Researcher: The target is a GINS subunit domain-containing protein from Thermoproteota, possibly just one domain of it.

Target sequence: MPSLEAKLEALRIRYETRPVRVMVVKEVGKIVIDGVEIELRKGTEIEVPRWIAKVLEEKGIVEPLESPMSLDDIARVHFIVTEARSLADTPSLPEDFYFRAADYLRRLETELRRRPEPQLLEEKSKAELYFEEIVSRRLWTILQLLRSPGARAEVYEKLSPEEKTLHDDLLARIEEWKRRVAPHPA

Starting nanobody: QVQLVETGGGLVQAGGSLRLSCVASGGIDSIRTMGWFRQAPGKERDFVAGIHVLVGTTYYQDSVKGRFTISRDNAKNTVYLQMNSLKPEDTAVYYCKANLPPPSPLSGNIFVWGRGTLVTVSS

Structure prediction before any mutation:
Amino acid sequence: MPSLEAKLEALRIRYETRPVRVMVVKEVGKIVIDGVEIELRKGTEIEVPRWIAKVLEEKGIVEPLESPMSLDDIARVHFIVTEARSLADTPSLPEDFYFRAADYLRRLETELRRRPEPQLLEEKSKAELYFEEIVSRRLWTILQLLRSPGARAEVYEKLSPEEKTLHDDLLARIEEWKRRVAPHPA
Amino acid sequence: QVQLVETGGGLVQAGGSLRLSCVASGGIDSIRTMGWFRQAPGKERDFVAGIHVLVGTTYYQDSVKGRFTISRDNAKNTVYLQMNSLKPEDTAVYYCKANLPPPSPLSGNIFVWGRGTLVTVSS
């Protein structure tokens, strides 16, 4: 009986443990994290789990080689998501969109606390507005799909893993409620 | 309540230029994106260009990249489509569109359309 929370946490763990490429920018030498030896030689590219990359970046030891999410990236997703004219036109989200957007928003919050600049505040406000509107539009899509279960398999396949998790949980809850409030046929 | 009025259509020779304008009025503070679509006779209404109002990011159909430019004048609440190097296949009714957030999280987005303006490109 895994809860929605537990399923979403499993997805987050997979995201955080996925290897990412980073550039080592500070000479440190060999370190051991959870029994794994990592060579931190300045000027080299290495692959480490995302959670380790985040820790090393926070300490100024590495820089990511993956382009970080930007306001422009969120605006582009907002455009294609909200411009879809029907359920049949449902777009796929970029890989790991929700987790990457959350990381971006968290980074903006951290930077704003250190350096409260007006331009950074404006960026954060716009990013939050667009992210909220993306979430709302995708929720609308999930709800429309629930109204017509089984008829729209290709739309379901356009949902992200996080969205499928919500969809499947809601469907199960709706079916359980119907079983409890209506007599079962013989 | 948001209303869109297009102007600037007309007849032009191939290779020529036109500038379309779309003036927005009413509850314009809620507009998230604006853009242009076009519909040739017997065809579906196709995306041409769009602009994200608050960020300014622009989007173009591949067939118009480098020839068309979308821009916005915030003071006049007006979106422009500068069309250069026009071709006969650009002949269509051009529609301005605005995208507004839904009235509630459980509703779909609101699309507002203008009446359209005819662009004819002769050979």

How does the nanobody sit?

Modeller: Every structure and binding effect here is computed, not measured. Numbering is sequential along each chain, not by an antibody scheme. The nanobody lies against a mostly helical face. Its Thr33, Phe47 and Tyr59 surround target Phe79, its CDR2 covers target Ala75 and Tyr130, and its CDR3 stretches from target Glu83 to Leu143. Binder Arg32 and Lys97 form salt bridges with target Glu133 and Glu83, respectively.

Researcher: What does p.Ile28Thr + p.Asn99Arg + p.Ser107Asp + p.Gly108Pro do?

Modeller: Ile28 in CDR1 has no steady contact. In CDR3, Asn99 hydrogen-bonds to target Thr82 and Glu83, while Ser107 and Gly108 graze target Trp140. The variant comes out far behind the start in the prediction, with no reliable placement. Arginine may be too long for Asn99's site, but no mutation is isolated.

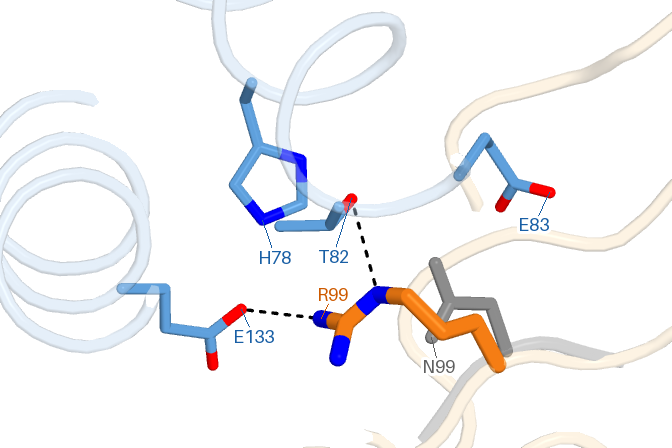
The site of p.Asn99Arg near target Thr82 and Glu83, with the old side chain gray, the new one orange and target residues blue. Here and below, any dashes link polar atoms that lie close in one sampled model; only those that persist from model to model count as bonds in the text.

Researcher: And p.Arg32Asn + p.Pro105Gln?

Modeller: Arg32 in CDR1 lies against target His78 and pairs with Glu133; Pro105 in CDR3 brushes target Ser136 and Trp140. This ranks far lower, and the binding mode is uncertain. Short, neutral asparagine cannot make the salt bridge, a plausible cause, though Gln105 may contribute.

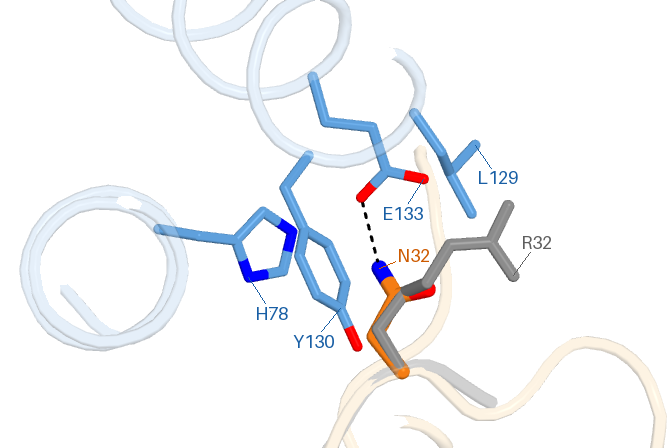
The site of p.Arg32Asn, with target His78 and Glu133.

Researcher: What about p.Gly50Ser + p.Asn99Pro + p.Pro105Ile + p.Phe111Arg?

Modeller: Gly50 in CDR2 skims target Phe79, and Phe111 in CDR3 rests on target Glu83 and Arg85; Asn99 and Pro105 sit as before. The set is predicted to be severely damaging, and no trustworthy pose emerges. Proline lacks Asn99's side-chain amide and Arg111 might repel target Arg85, but their effects cannot be separated.

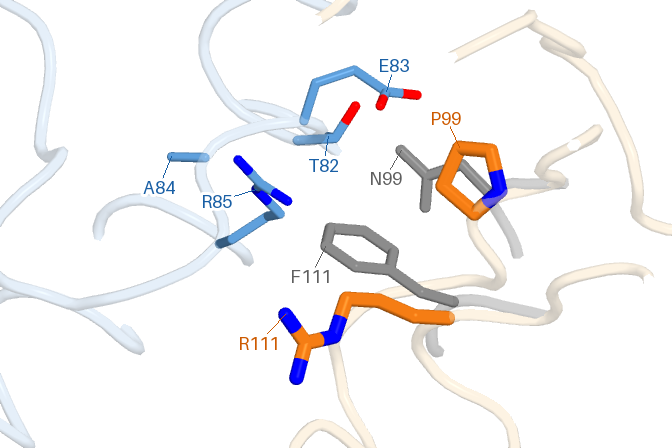
The mutations p.Phe111Arg + p.Asn99Pro laid onto the earlier pose, with target Thr82, Glu83 and Arg85.

Researcher: How does p.Ile28Thr + p.Asp29Ser + p.Asn99His + p.Pro105Ile fare?

Modeller: Neither CDR1 residue, Ile28 or Asp29, touches the target steadily. Pro105 touches lightly, and Asn99 has its hydrogen bonds. The variant ranks lower, again without a dependable pose. Losing Asn99 is a recurring suspect, though never tested alone.

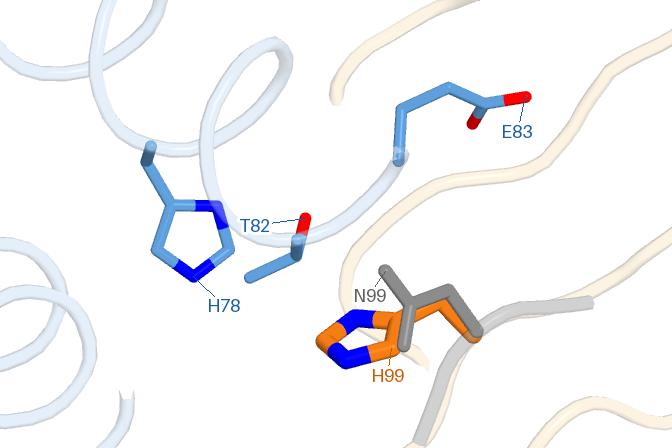
The site of p.Asn99His, with target His78, Thr82 and Glu83.

Researcher: What happens with p.Leu106Phe + p.Gly108Pro?

Modeller: In CDR3, Leu106 contacts target Leu143 and Gly108 only grazes target Trp140. The pair comes out ahead in the prediction and becomes the working design. Phe106 reaches target Leu139 as well as Leu143, and Pro108 packs against Trp140, although Asn99 loses a bond to the target backbone. Fuller hydrophobic coverage or a stiffer loop could explain the gain.

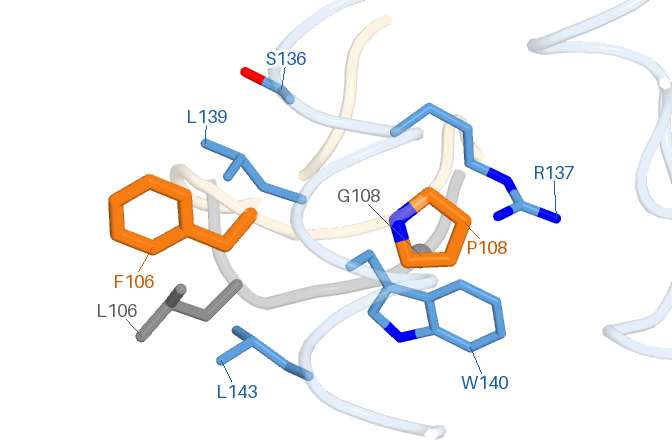
The mutations p.Leu106Phe + p.Gly108Pro, with target Leu139, Trp140 and Leu143.

Researcher: And p.Pro105Val on that background?

Modeller: Pro105 now has no steady partner. The mutation is predicted to be tolerated, ranking about level, and is not kept. Val105 meets target Ser136 and Leu139, but Phe106 lets go of Leu139, so packing may simply be traded.

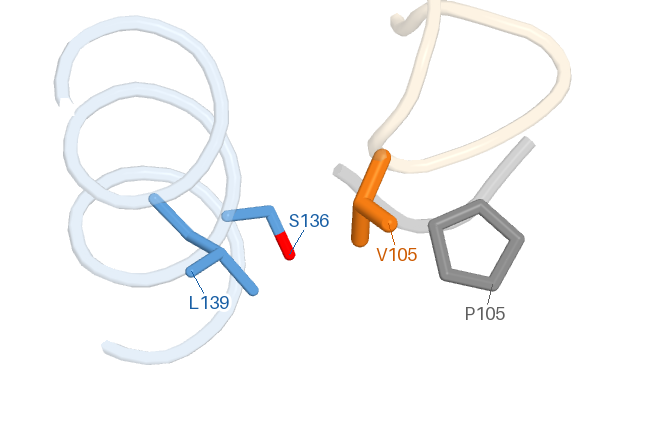
The mutation p.Pro105Val, with target Ser136 and Leu139.

Researcher: What about p.Pro105Val + p.Ser107Met?

Modeller: Pro105 is still without a partner, and Ser107 brushes target Trp140. Together they rank higher, and both enter the working design. Val105 again meets target Ser136 and Leu139. Since valine alone is neutral, methionine seems to make the difference here, yet it only grazes Trp140, so the contacts do not explain why.

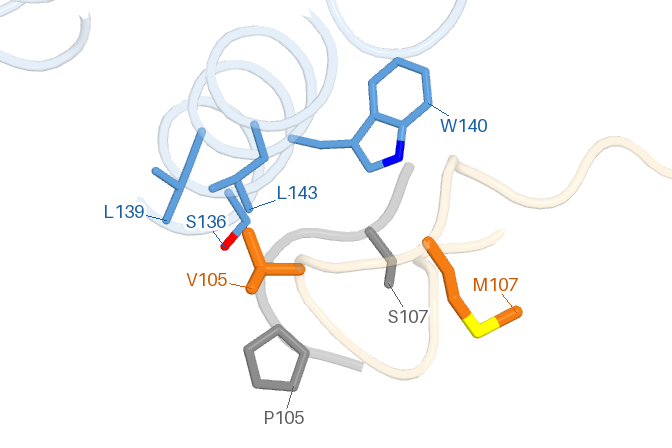
The mutations p.Pro105Val + p.Ser107Met, with target Ser136, Leu139 and Trp140.

Researcher: How about p.Asn99Ile + p.Phe106Leu?

Modeller: Asn99 hydrogen-bonds to target Thr82 and Glu83, and Phe106 leans on target Leu143. This variant comes out behind in the prediction. Ile99 touches the same residues without hydrogen bonds, and Leu106 hardly reaches Trp140 or Leu143. A hydrocarbon probably suits that polar spot poorly, though the lighter packing at 106 could also matter.

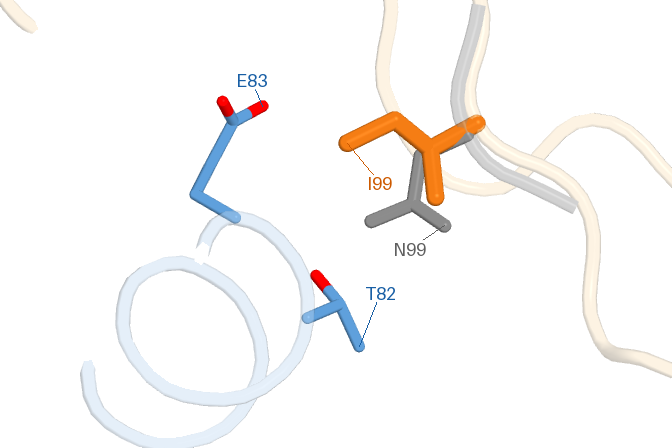
The mutation p.Asn99Ile, with target Thr82 and Glu83.

Researcher: What does p.His52Ser do?

Modeller: His52 in CDR2 presses against target Ala75 and Tyr130 and hydrogen-bonds to target His78. The swap is predicted to be advantageous and is carried forward. Ser52 only skims target Ala75, Phe79 and Tyr130, while binder Arg32 picks up target Leu129. Perhaps the ring crowds this site, costing more than its hydrogen bond returns.

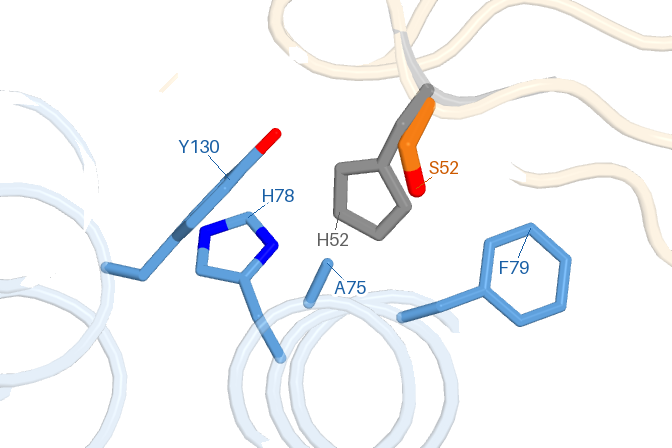
The mutation p.His52Ser, with target Ala75, His78, Phe79 and Tyr130.

Researcher: And p.Thr33Val + p.Val55Ala + p.Phe106Leu + p.Met107Ser?

Modeller: Thr33 in CDR1 touches target Phe79 and hydrogen-bonds to Glu83; Val55 in CDR2 contacts target Leu71 and Tyr130. Phe106 rests on target Leu143, and Met107 grazes Trp140. The combination ranks higher and becomes the working design, restoring the original residues at 106 and 107.

Val33 keeps Phe79 but loses the hydrogen bond, Leu106 touches lightly, and Asn99 gives up its side-chain bond to target Thr82. Ala55 retains its packing, and it and binder Leu54 gain backbone hydrogen bonds with target Tyr130, as Ser107 does with target Arg137. Smaller side chains may let the loops settle closer, but no single mutation can be credited.

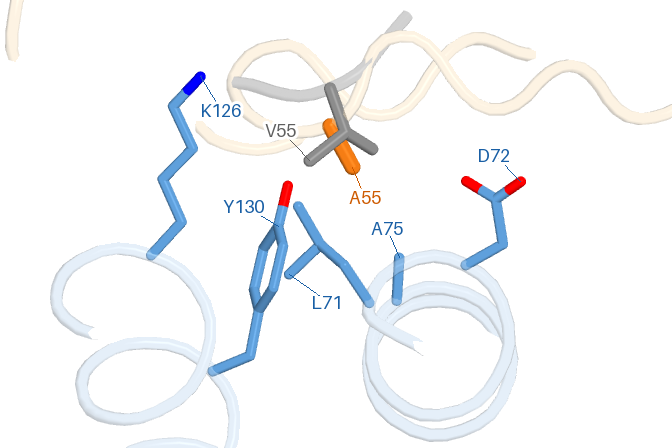
The mutation p.Val55Ala, with target Leu71, Lys126 and Tyr130.

Researcher: What about p.Ser104Asp?

Modeller: Ser104 in CDR3 has a backbone hydrogen bond with target Arg137. The ranking hardly moves, and serine stays. Asp104 keeps that bond without adding a salt bridge, suggesting the side chain matters little.

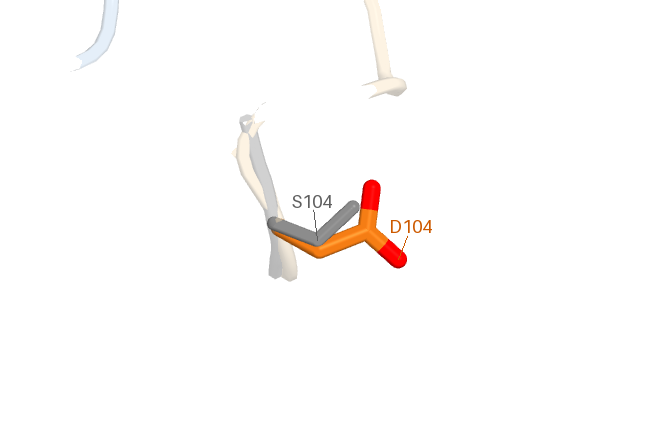
The mutation p.Ser104Asp, with no target residue close enough to be drawn.

Researcher: And p.Ser107Asp?

Modeller: Ser107 has a similar backbone bond with target Arg137. Aspartate is predicted to be tolerated, with no gain, so the working design stands. The bond persists, and the added charge apparently finds no partner.

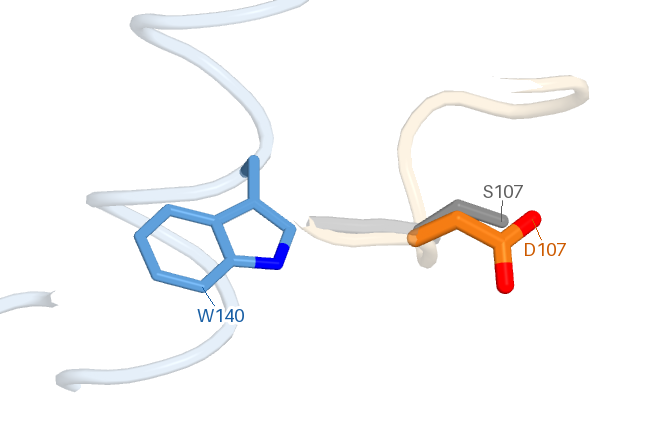
The mutation p.Ser107Asp, with target Trp140.

Researcher: How does p.Tyr59Leu + p.Asn109Pro fare?

Modeller: Tyr59 in CDR2 hydrogen-bonds to the backbone of target Ala75 and lies against Arg76 and Phe79. Asn109 in CDR3 bonds to the backbone of target Val81, Thr82 and Ala84. The pair comes out far behind in the prediction. Leu59 keeps the packing and Pro109 touches target Arg85 and Arg137, but those hydrogen bonds vanish, as do both serines' bonds to Arg137. Lost polar anchoring is the likely cause, from either site or both.

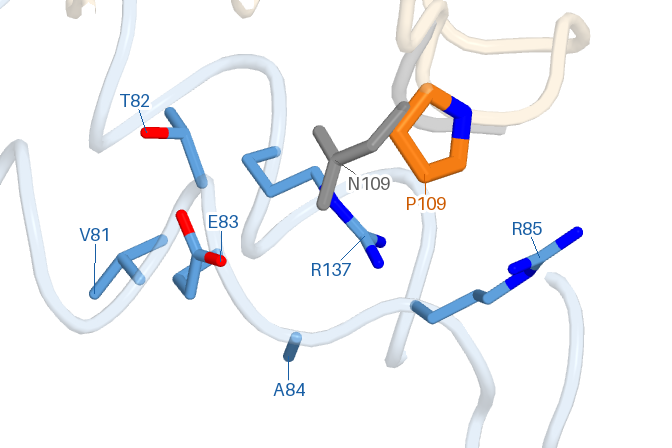
The mutation p.Asn109Pro, with target Val81, Thr82, Ala84, Arg85 and Arg137.

Researcher: What happens with p.Arg32Val?

Modeller: Arg32 still lies against target His78 and pairs with Glu133. This single mutation is predicted to be severely damaging, leaving no convincing pose. As with asparagine, both reach and charge are lost, which suggests the position needs a long, positive side chain.

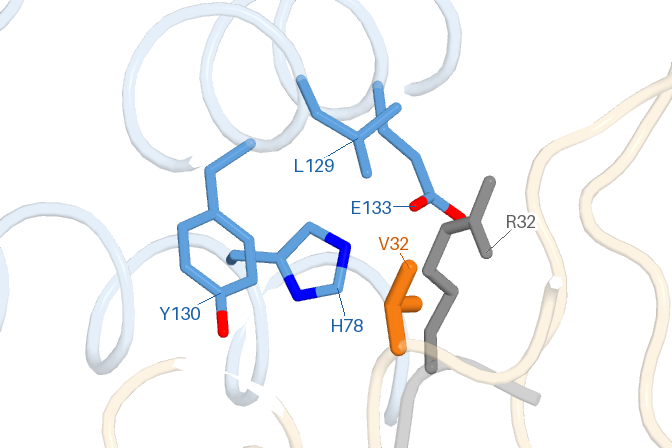
The site of p.Arg32Val, with target His78 and Glu133.

Researcher: And p.Val105Ile + p.Leu106Phe?

Modeller: Val105 contacts target Ser136, Leu139 and Leu143, while Leu106 brushes Trp140 and Leu143. The variant ranks about level and is not kept. Ile105 has the same partners as valine, and Phe106 packs against Leu143. Extra bulk seems to add little once this patch is covered.

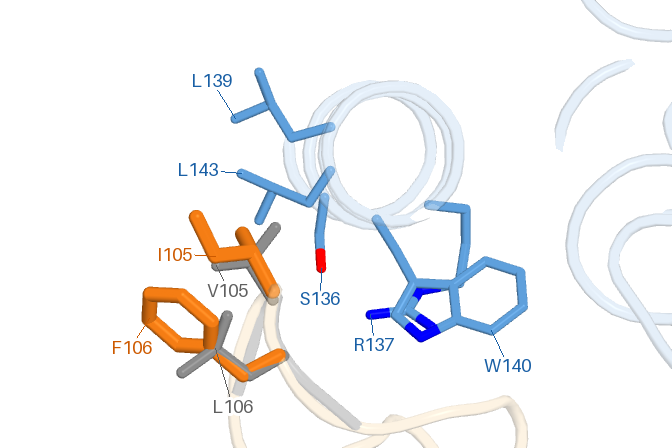
The mutations p.Val105Ile + p.Leu106Phe, with target Ser136, Leu139 and Leu143.

Researcher: Which design is best overall?

Modeller: The one carrying p.Thr33Val + p.His52Ser + p.Val55Ala + p.Pro105Val + p.Gly108Pro. It ranks far higher than the start, with a confidently predicted interface.

Final nanobody: QVQLVETGGGLVQAGGSLRLSCVASGGIDSIRVMGWFRQAPGKERDFVAGISVLAGTTYYQDSVKGRFTISRDNAKNTVYLQMNSLKPEDTAVYYCKANLPPPSVLSPNIFVWGRGTLVTVSS

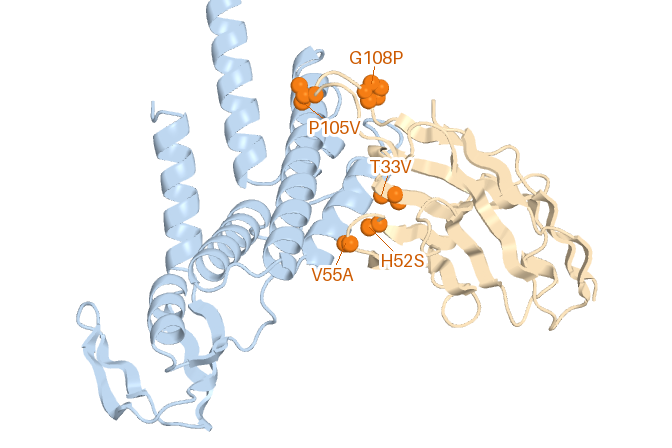
The final complex, target pale blue and binder pale orange, with side chains that differ from the start as orange spheres.

Researcher: What does this target want from a binder?

Modeller: The predictions most clearly favor binder Arg32 opposite target Glu133. They also favor keeping the polar groups of binder Tyr59, Asn99 and Asn109, which bond to the target between Ala75 and Ala84, though these are only changed alongside other mutations. Binder Lys97, never varied, pairs with target Glu83.

In the favored design, binder Val33, Phe47 and Tyr59 cover target Phe79, while small Ser52 and Ala55 sit by target Tyr130. Modest hydrophobic residues, binder Val105 and Pro108, serve target Leu139, Trp140 and Leu143. Extra bulk at binder 105 and 106 together, or negative charge at 104 or 107, brings no predicted gain. The predictions argue against short, neutral residues at 32, a return to histidine at 52, and stripping hydrogen-bonding groups from 59, 99 and 109.